Substitutions in an antibody Fv modelled against a Halococcus protein

The starting design is an antibody Fv that sits on its target, a halobacterial output domain-containing protein from Halococcus, almost entirely through the heavy chain. All structures and outcomes described here are computed, and none comes from a binding measurement.

Target sequence: MSTTESLTNRERVENALAALLETDENGNSYRYFRASDLNDIDPEVSGAIAGSHLPTIEEESPLSNGLVVDRYTDTDCGPTLWTVRREQ

Starting design: VH: QVQLVQSGAEVKKPGASVKVSCKASGYTFRYHDLNWVRQAPGQGLEWMGWISPMLGLTNYAQKVQGRVTMTADTSTSTAYMDLRSLRSDDTAVYYCAREYLSIDSPIREYIDVWGQGTTVTVSS VL: DIVMTQTPLSLSVTPGQPASISCKSSQSLLDSNGFTLLYWYLQKPGQPPQLLIYEVSNRYSGVPDRFSGSGSGTDFTLKISRVEAEDVGIYYCMQDLKTPYTFGQGTKVEIK

Predicted structure:
């Protein structure tokens, strides 16, 4: 159990994504979110922090813990809408 | 104006397959999941599953798992539900229904618009 | 599966009088964001279902204000303050918190 180790911003984003899925009890295939929504999960993850990591997380999906992040809407106006799910 | 127009009534024998189409108009097809719901004569509504055209994902109700395939063609804005190995208790009206996704804050989703229904009758 | 139980299953109403339909879920419909995922649909004779109320109490666009929804947790109510002839049909509650999405058995509303 590691309780004194500092998390990187990337690790905080990944943990917030995993936690977002766990708040949905239906075992559902995916959740929609904006980068700013992760701040409600972890106050240390600003929308800017999340937004700087999400494109790379998307490219690297599936992650080693089975998370898959996809860009859901490509809009010219408004924030990007993302989805997160676990690999089947 | 959002509209879902389904293919016409079908009469099938047990063991056959049926493929129901659902053509969408008035909205950006790939951004909204489509649900399939059926209603046996004189009975209530039974959810069969959904398809996400954007993500290429499906979720099927356990009762029809293994016998159903849902697909979507974004070039024609048309979804399909293919139900195989038909039985007499598959006799029903089959509906497609759009799940509206509001991207306003907060993000909201709910089934709002339904197709007119497709009657499928399975009899020997 | 989340079981949705409606009462009554049939209701005969004098025009202009109120009507009330109960829906109980086998578990809480509250999601992780604090929204309660309970919906009401009306299926008029020969028509597909149409959305009346989303998330317990919000009227869908074009739905008359004589329709109101209330409730929380597992207990929900649809009220029609003054039933009109066009309100005849079968009313369903539905949840989309967990797959499979499930509907109540339906409440048939008739004019007497």
């Amino acid at each position: 159990m590691s309780t004194t180790e500092s998390l990187t911003n990337r690790e905080r984003v990944e943990n917030a994504l995993a936690a977002l899925l766990e708040t949905d009890e239906n075992g559902n295939s995916y959740r929609y979110f904006r980068a700013s929504d992760l701040n409600d999960i972890d106050p240390e993850v600003s929308g800017a922090i999340a937004g700087s990591h999400l494109p790379t997380i998307e490219e690297e999906s599936p992650l080693s813990n089975g998370l898959v992040v996809d860009r859901y809407t490509d809009t010219d106006c408004g924030p990007t809408l993302w989805t997160v799910r676990r690999e089947q | 104006q959002v509209q879902l127009v389904q293919s016409g009534a079908e009469v099938k024998k047990p063991g056959a397959s049926v493929k129901v189409s659902c053509k969408a108009s008035g909205y950006t097809f790939r951004y909204h999941d489509l649900n399939w719901v059926r209603q046996a004569p004189g009975q209530g509504l039974e959810w069969m599953g959904w398809i996400s055209p954007m993500l290429g994902l499906t979720n099927y109700a356990q009762k029809v798992q293994g016998r159903v395939t849902m697909t979507a063609d974004t070039s024609t804005s048309t979804a399909y539900m293919d139900l195989r190995s038909l039985r007499s208790d598959d006799t029903a009206v089959y509906y497609c229904a759009r799940e509206y996704l509001s991207i306003d804050s907060p993000i909201r989703e709910y089934i709002d618009v339904w197709g007119q229904g497709t009657t499928v009758t399975v009899s020997s | 599966d989340i079981v949705m139980t409606q009462t009554p299953l049939s209701l005969s109403v004098t025009p202009g009088q109120p009507a009330s339909i109960s829906c109980k879920s086998s578990q809480s419909l509250l999601d992780s964001n604090g929204f309660t995922l309970l919906y009401w649909y009306l299926q008029k004779p020969g028509q597909p279902p149409q959305l009346l109320i989303y998330e317990v109490s919000n009227r869908y666009s074009g739905v008359p204000d004589r329709f109101s929804g209330s409730g929380s947790g597992t207990d929900f109510t649809l009220k029609i303050s003054r039933v009109e002839a066009e309100d005849v049909g079968i009313y369903y509650c539905m949840q989309d918190l967990k797959t499979p999405y499930t509907f109540g058995q339906g409440t048939k509303v008739e004019i007497k």

Numbering is sequential along each chain. Heavy CDR-H1 and CDR-H2 gather around target Tyr30 and Tyr72, with heavy Leu55 and Leu57 reaching the strands that carry target Asp70, Thr83 and Arg85. In CDR-H3, heavy Leu101 lies against target Tyr32 and Tyr72, and heavy Ile107 against target Tyr32, Phe33, Arg34 and Leu81. Light Ser32 touches target Thr23. Each variant is compared with the template, the best design up to that point.

The first variant is heavy W50Y + I103F + D104N. Trp50 rests on target Ser29 and Tyr30, the backbone of Ile103 hydrogen-bonds to target Arg34, and Asp104 grazes that arginine. The variant ranks about level with the template and is not kept. Heavy Tyr50 loses target Ser29, while heavy Phe103 retains the backbone bond and adds packing on target Tyr72, Thr73 and Leu81. The extra contact brings no net gain.

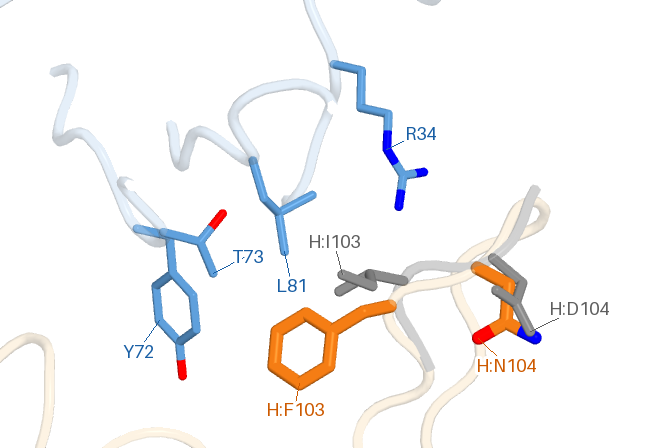
Heavy I103F + D104N beside target Arg34, Tyr72, Thr73 and Leu81, with old side chains gray, new ones orange and target residues blue. These views use one predicted model apiece and draw its polar contacts as dashes; only those that persist from model to model count as bonds in the text.

Heavy S52N + M54K is next combined with light D96N. Of the old residues, only heavy Met54 makes steady contact, against target Tyr72. Predicted binding is stronger, and this becomes the template. Heavy Asn52 hydrogen-bonds to target Tyr30, Tyr32 and Tyr72, and heavy Lys54 still lies on Tyr72. The backbone of light Asn96 bonds to target Asn26, while light Ser32 and Leu97 engage the same target loop. An amide that reaches the clustered tyrosines better than serine is a plausible cause, though no substitution is isolated.

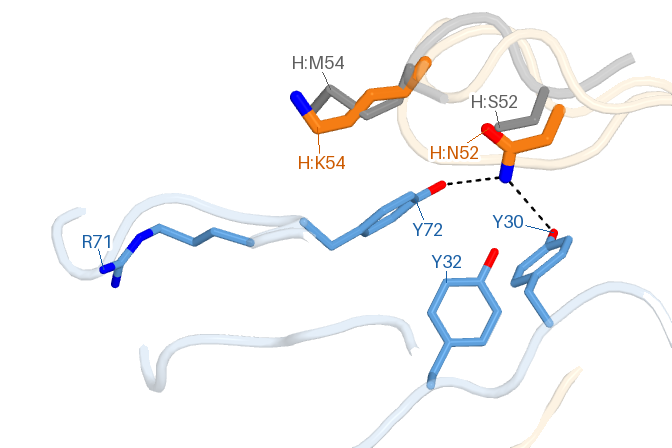
Heavy S52N + M54K with target Tyr30, Tyr32, Arg71 and Tyr72.

Light L97R replaces a leucine that rests on target Glu25 and shares a backbone hydrogen bond with target Asn26. The prediction hardly moves, and the template stands. The arginine only skims both residues and forms no salt bridge, while light Thr99 takes up bonding to the target Asn26 backbone. One attachment appears to be traded for another.

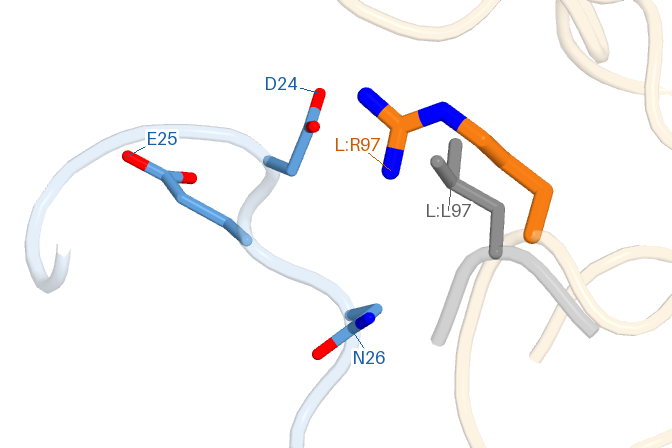
Light L97R near target Asp24, Glu25 and Asn26.

Light N96I alters the residue whose backbone bonds to target Asn26. It ranks about the same and is set aside. The isoleucine makes only glancing contact with target Asn26, and light Thr99 leaves target Gly27, suggesting that these contacts contribute little.

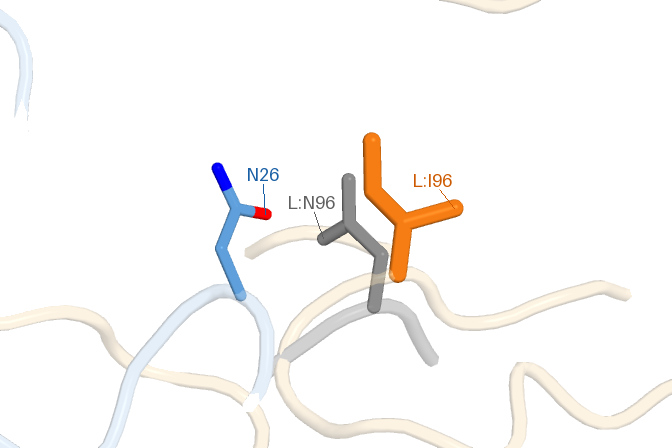
Light N96I next to target Asn26.

Heavy N52I + K54I with light T99H changes the asparagine bonded to the target tyrosines, the lysine on target Tyr72 and the threonine on target Gly27. This variant is far less likely to bind, by the model, and is dropped. It has no reliable docked arrangement from which to read contacts. The inability of isoleucine to supply the side-chain hydrogen bonds of heavy Asn52 is one possible explanation.

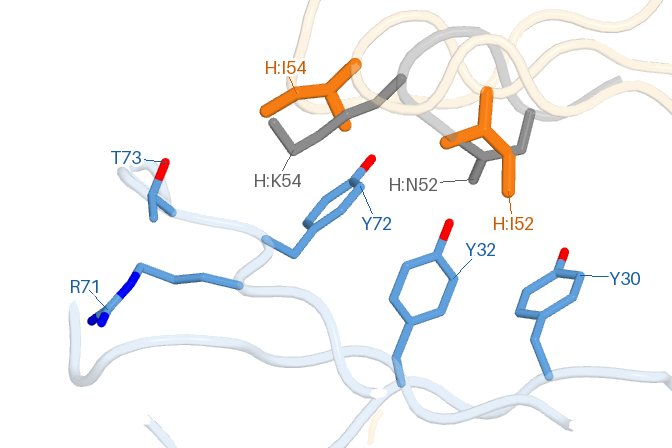
Heavy N52I + K54I with target Tyr30, Tyr32, Tyr72 and neighbouring residues.

In heavy N52L + L55K + L57A, the same asparagine changes along with two leucines. Leu55 contacts target Tyr30, Asp70, Tyr72 and Thr83, and Leu57 contacts target Tyr30 and Arg85. The variant ranks far worse and is discarded. Its placement is again uncertain. Removing a polar anchor, putting a charge in a packed site and shortening a neighbour could each contribute.

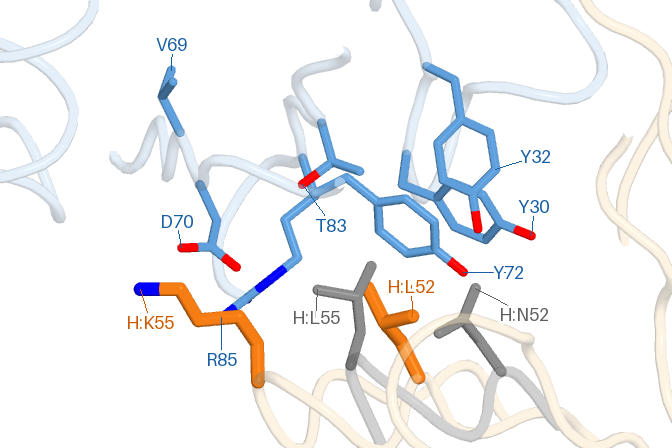
Heavy L55K + N52L among target residues including Tyr30, Tyr32, Asp70, Tyr72 and Thr83.

Heavy N52L is also tested with light L97D + Y101N. Light Leu97 contacts target Glu25 and Asn26, and light Tyr101 lies at the edge of Asn26. Predicted binding is much weaker, so the template remains. The model cannot settle on a complex. Loss of heavy Asn52 is common to this variant and the previous two, although an aspartate near target Glu25 could add repulsion here.

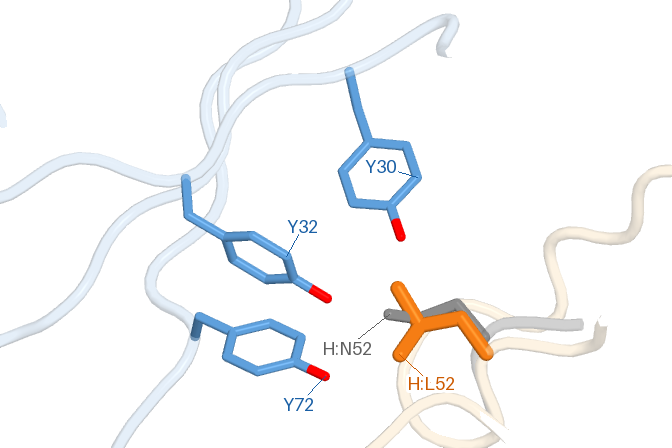
Heavy N52L with target Tyr30, Tyr32 and Tyr72.

The next variant joins heavy D33Y + P106T to light D31N. Heavy Asp33 hydrogen-bonds to target Tyr30, heavy Pro106 brushes target Arg34, and light Asp31 sits against the similarly charged target Glu25. The combination comes out behind in the prediction and is not adopted. Heavy Tyr33 bonds to target Asn28 and Tyr30 and packs on Tyr30 and Tyr32, and the light-chain charge conflict disappears. However, heavy Ile107 loses target Arg34, and light Leu97 loses target Glu25. The bulky ring or the loss of proline may disturb the fit.

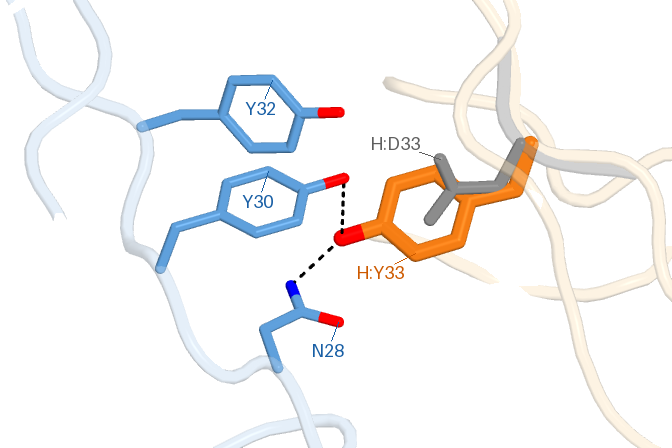
Heavy D33Y with target Asn28, Tyr30 and Tyr32.

Heavy D33N changes that aspartate, the partner of target Tyr30, on its own. The substitution is computed to be favorable and is carried forward. Asparagine keeps the hydrogen bond, and heavy Glu109 gains one to target Tyr32, although light Leu97 slips off target Glu25. A compact, neutral amide probably preserves the fit while avoiding the cost of shielding a charge from water.

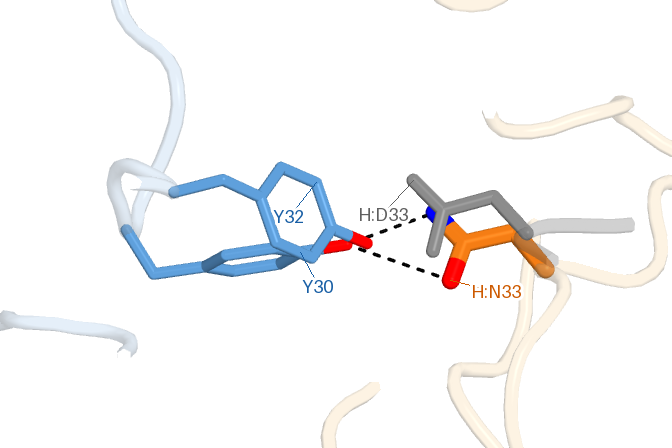
Heavy D33N beside target Tyr30 and Tyr32.

Light T99L replaces a threonine that now only skirts target Asn26 and Gly27. The ranking is essentially unchanged, and the template is retained. The leucine packs on target Asn28 and forms a backbone bond with Asn26, and light Lys98 bonds to the target Glu25 backbone. Heavy Asn52 loses its bond to target Tyr30, which may offset these gains.

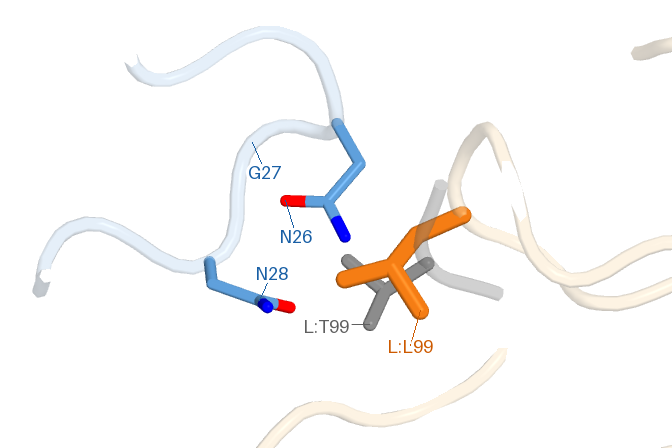
Light T99L along target Asn26, Gly27 and Asn28.

Heavy Y31R + K54L + S105D follows. Tyr31 lies on target Tyr72 and Thr73 and bonds to Tyr72 through its backbone, Lys54 also lies on Tyr72, and Ser105 grazes target Arg34. The variant falls far behind in the prediction and is dropped. Heavy Arg31 keeps the backbone bond but no longer packs on target Tyr72, whereas heavy Leu54 still does. Heavy Asp105 sits close to Asp37 in a target helix. Repulsion between the aspartates and poorer cover of the tyrosine are both plausible causes.

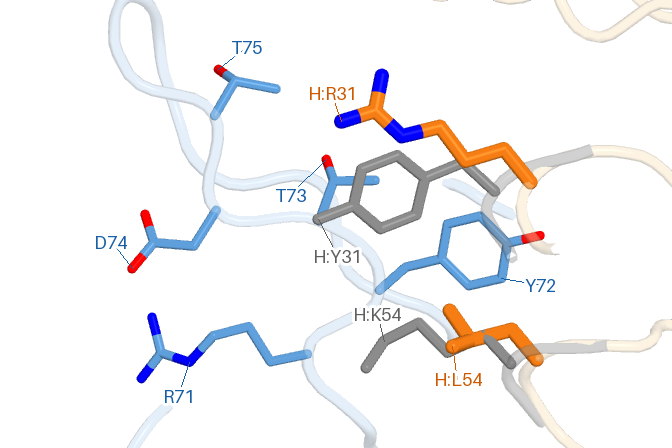
Heavy Y31R + K54L beside the target stretch from Arg71 to Thr75.

Heavy I103T + S105G + E109T lies wholly in CDR-H3. Ile103 makes the backbone bond to target Arg34, Ser105 is marginal to that residue, and Glu109 both packs on and bonds to target Tyr32. This variant ranks better and becomes the template. Heavy Thr103 keeps its bond, the backbone of heavy Gly105 adds another to target Arg34, and light Asn96 regains its bond to target Asn26. Heavy Thr109 largely gives up target Tyr32. Glycine may let the loop fit around the arginine, and removing the glutamate may suit an acidic target, but their shares cannot be separated.

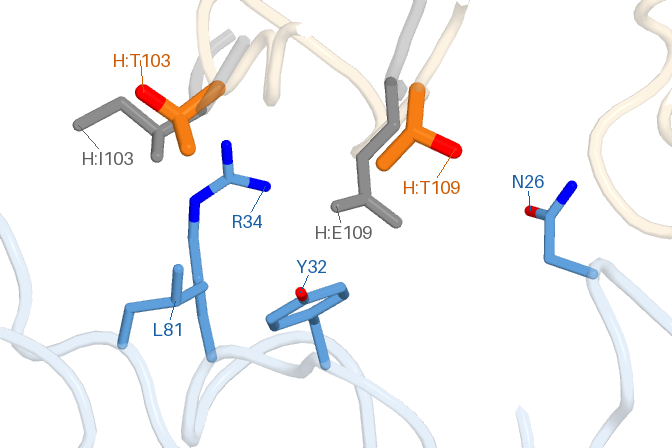
Heavy E109T + I103T with target Asn26, Tyr32, Arg34 and Leu81.

Light V56A shortens a CDR-L2 residue that has no lasting contact with the target. Predicted binding is about the same, and the substitution is not kept. The alanine likewise stays clear of the interface.

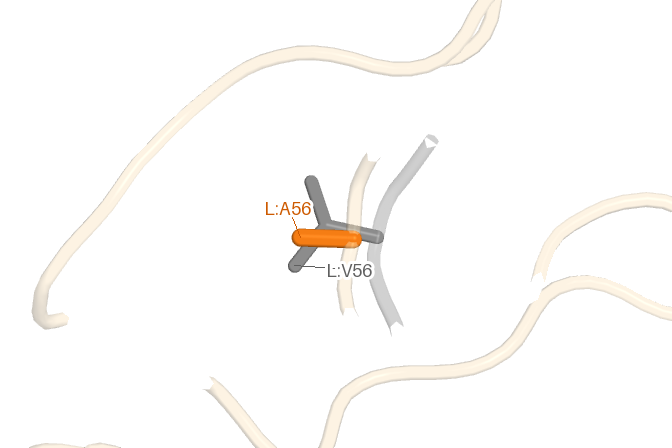
Light V56A, with no target residue close enough to be drawn.

Heavy L55N is paired with light N96L + L97Q. Heavy Leu55 sits among target Tyr30, Asp70, Tyr72 and Thr83, both light residues bond to target Asn26 through their backbones, and light Leu97 touches target Glu25. The set is computed to be strongly unfavorable and is discarded. No dependable binding geometry emerges. Since both light positions tolerated other single substitutions, lost hydrophobic packing at heavy 55 is the likelier cause.

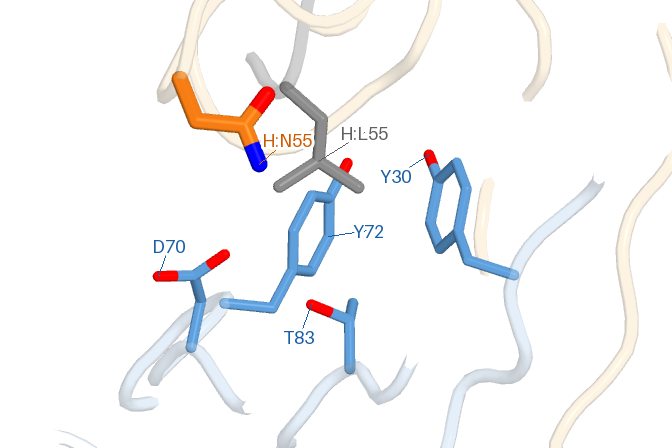
Heavy L55N with target Tyr30, Asp70, Tyr72 and Thr83.

Heavy Y31H + N52H + L55F changes the tyrosine on target Tyr72 and Thr73, the asparagine bonded to the target tyrosines, and the leucine beside it. It ranks far worse and is not carried forward. Heavy His31 preserves the old contacts. Heavy His52 bonds to target Tyr32 but merely packs on Tyr30 and Tyr72, and heavy Phe55 loses target Tyr30. Larger rings seem to fit this cluster poorly, despite a new bond from heavy Lys54 to the target Arg71 backbone.

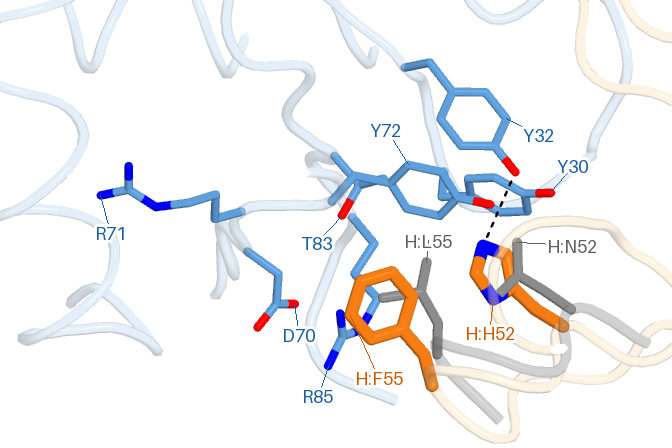
Heavy L55F + N52H among target residues including Tyr30, Tyr32, Asp70, Tyr72 and Thr83.

Heavy W50S removes a large ring from target Tyr30. The variant comes out level in the prediction, leaving the template in place. Serine makes no steady contact and heavy Leu57 leaves target Arg85, but heavy Asn52 now packs on target Tyr30 and may partly compensate.

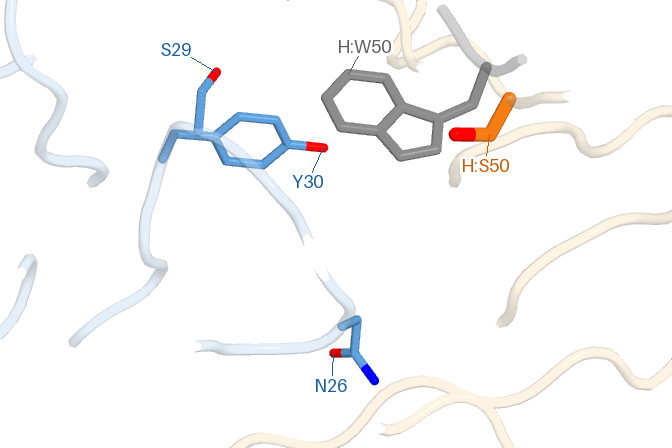
Heavy W50S near target Asn26, Ser29 and Tyr30.

Heavy Y31L replaces the ring lying on target Tyr72 and Thr73. It is about as likely to bind, by the model, and is not adopted. Leucine retains that packing and the backbone bond to target Tyr72, so aromaticity appears unnecessary here. Light Asn96 and Leu97 lose their bonds to target Asn26 as light Lys98 moves against it.

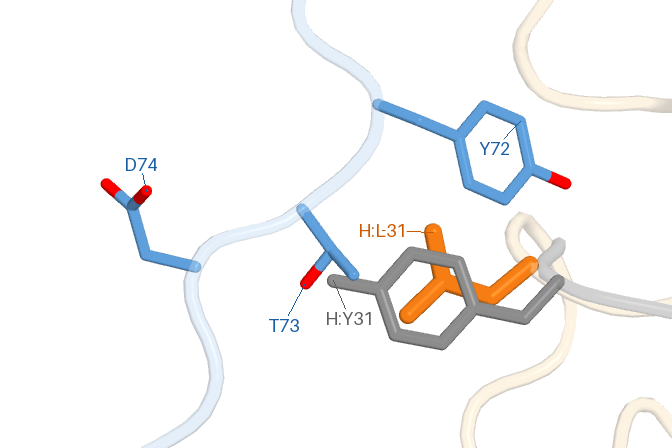
Heavy Y31L with target Tyr72, Thr73 and Asp74.

Heavy L34M is combined with light L97R + T99L. Heavy Leu34 has no steady target contact, light Leu97 engages target Glu25 and Asn26, and light Thr99 rests on target Gly27. Predicted binding is stronger, and the variant becomes the template. Light Arg97 now forms a salt bridge with target Glu25 and bonds to its backbone, while light Asp31 no longer crowds that acid. Light Leu99 bonds to the target Asn26 backbone and packs on Asn28. Heavy Met34 stays off the target. Each light substitution was neutral alone on an earlier template, so the gain may reflect their pairing, the changed template or an indirect effect of the methionine.

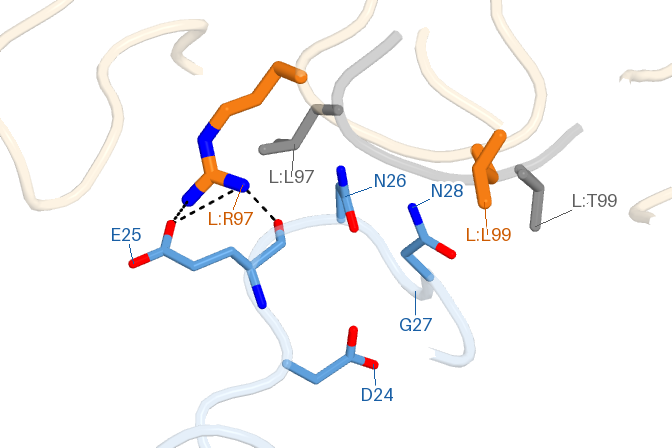
Light L97R + T99L along the target stretch from Asp24 to Asn28.

This last template is the best design overall, ranking far better than the start with a confidently modelled interface. It carries heavy D33N + L34M + S52N + M54K + I103T + S105G + E109T and light D96N + L97R + T99L.

Final design: VH: QVQLVQSGAEVKKPGASVKVSCKASGYTFRYHNMNWVRQAPGQGLEWMGWINPKLGLTNYAQKVQGRVTMTADTSTSTAYMDLRSLRSDDTAVYYCAREYLSTDGPIRTYIDVWGQGTTVTVSS VL: DIVMTQTPLSLSVTPGQPASISCKSSQSLLDSNGFTLLYWYLQKPGQPPQLLIYEVSNRYSGVPDRFSGSGSGTDFTLKISRVEAEDVGIYYCMQNRKLPYTFGQGTKVEIK

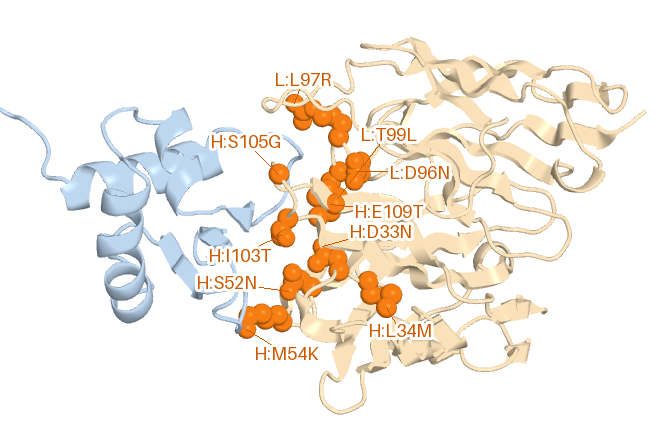
The whole final complex, with the target pale blue, the binder pale orange and side chains that differ from the start shown as orange spheres.

The predictions favor a binder centred on target Tyr30, Tyr32 and Tyr72, with compact neutral amides at heavy 33 and 52 supplying hydrogen bonds and leucine at heavy 55 supplying packing. Heavy 31 accepts tyrosine or leucine, and the tryptophan at heavy 50 appears dispensable. In CDR-H3, the favored design offers backbone bonds to target Arg34 from heavy Thr103 and Gly105, flanked by hydrophobic heavy Leu101 and Ile107, which were never varied. At the target loop from Glu25 to Asn28, it pairs a positive side chain at light 97 with leucine at light 99.

The features to avoid are inferred from combined substitutions and are therefore less certain. The predictions disfavor hydrophobic or ring side chains at heavy 52, polar or aromatic replacements at heavy 55, a bulky ring at heavy 33, and acidic residues near target Glu25 or Asp37.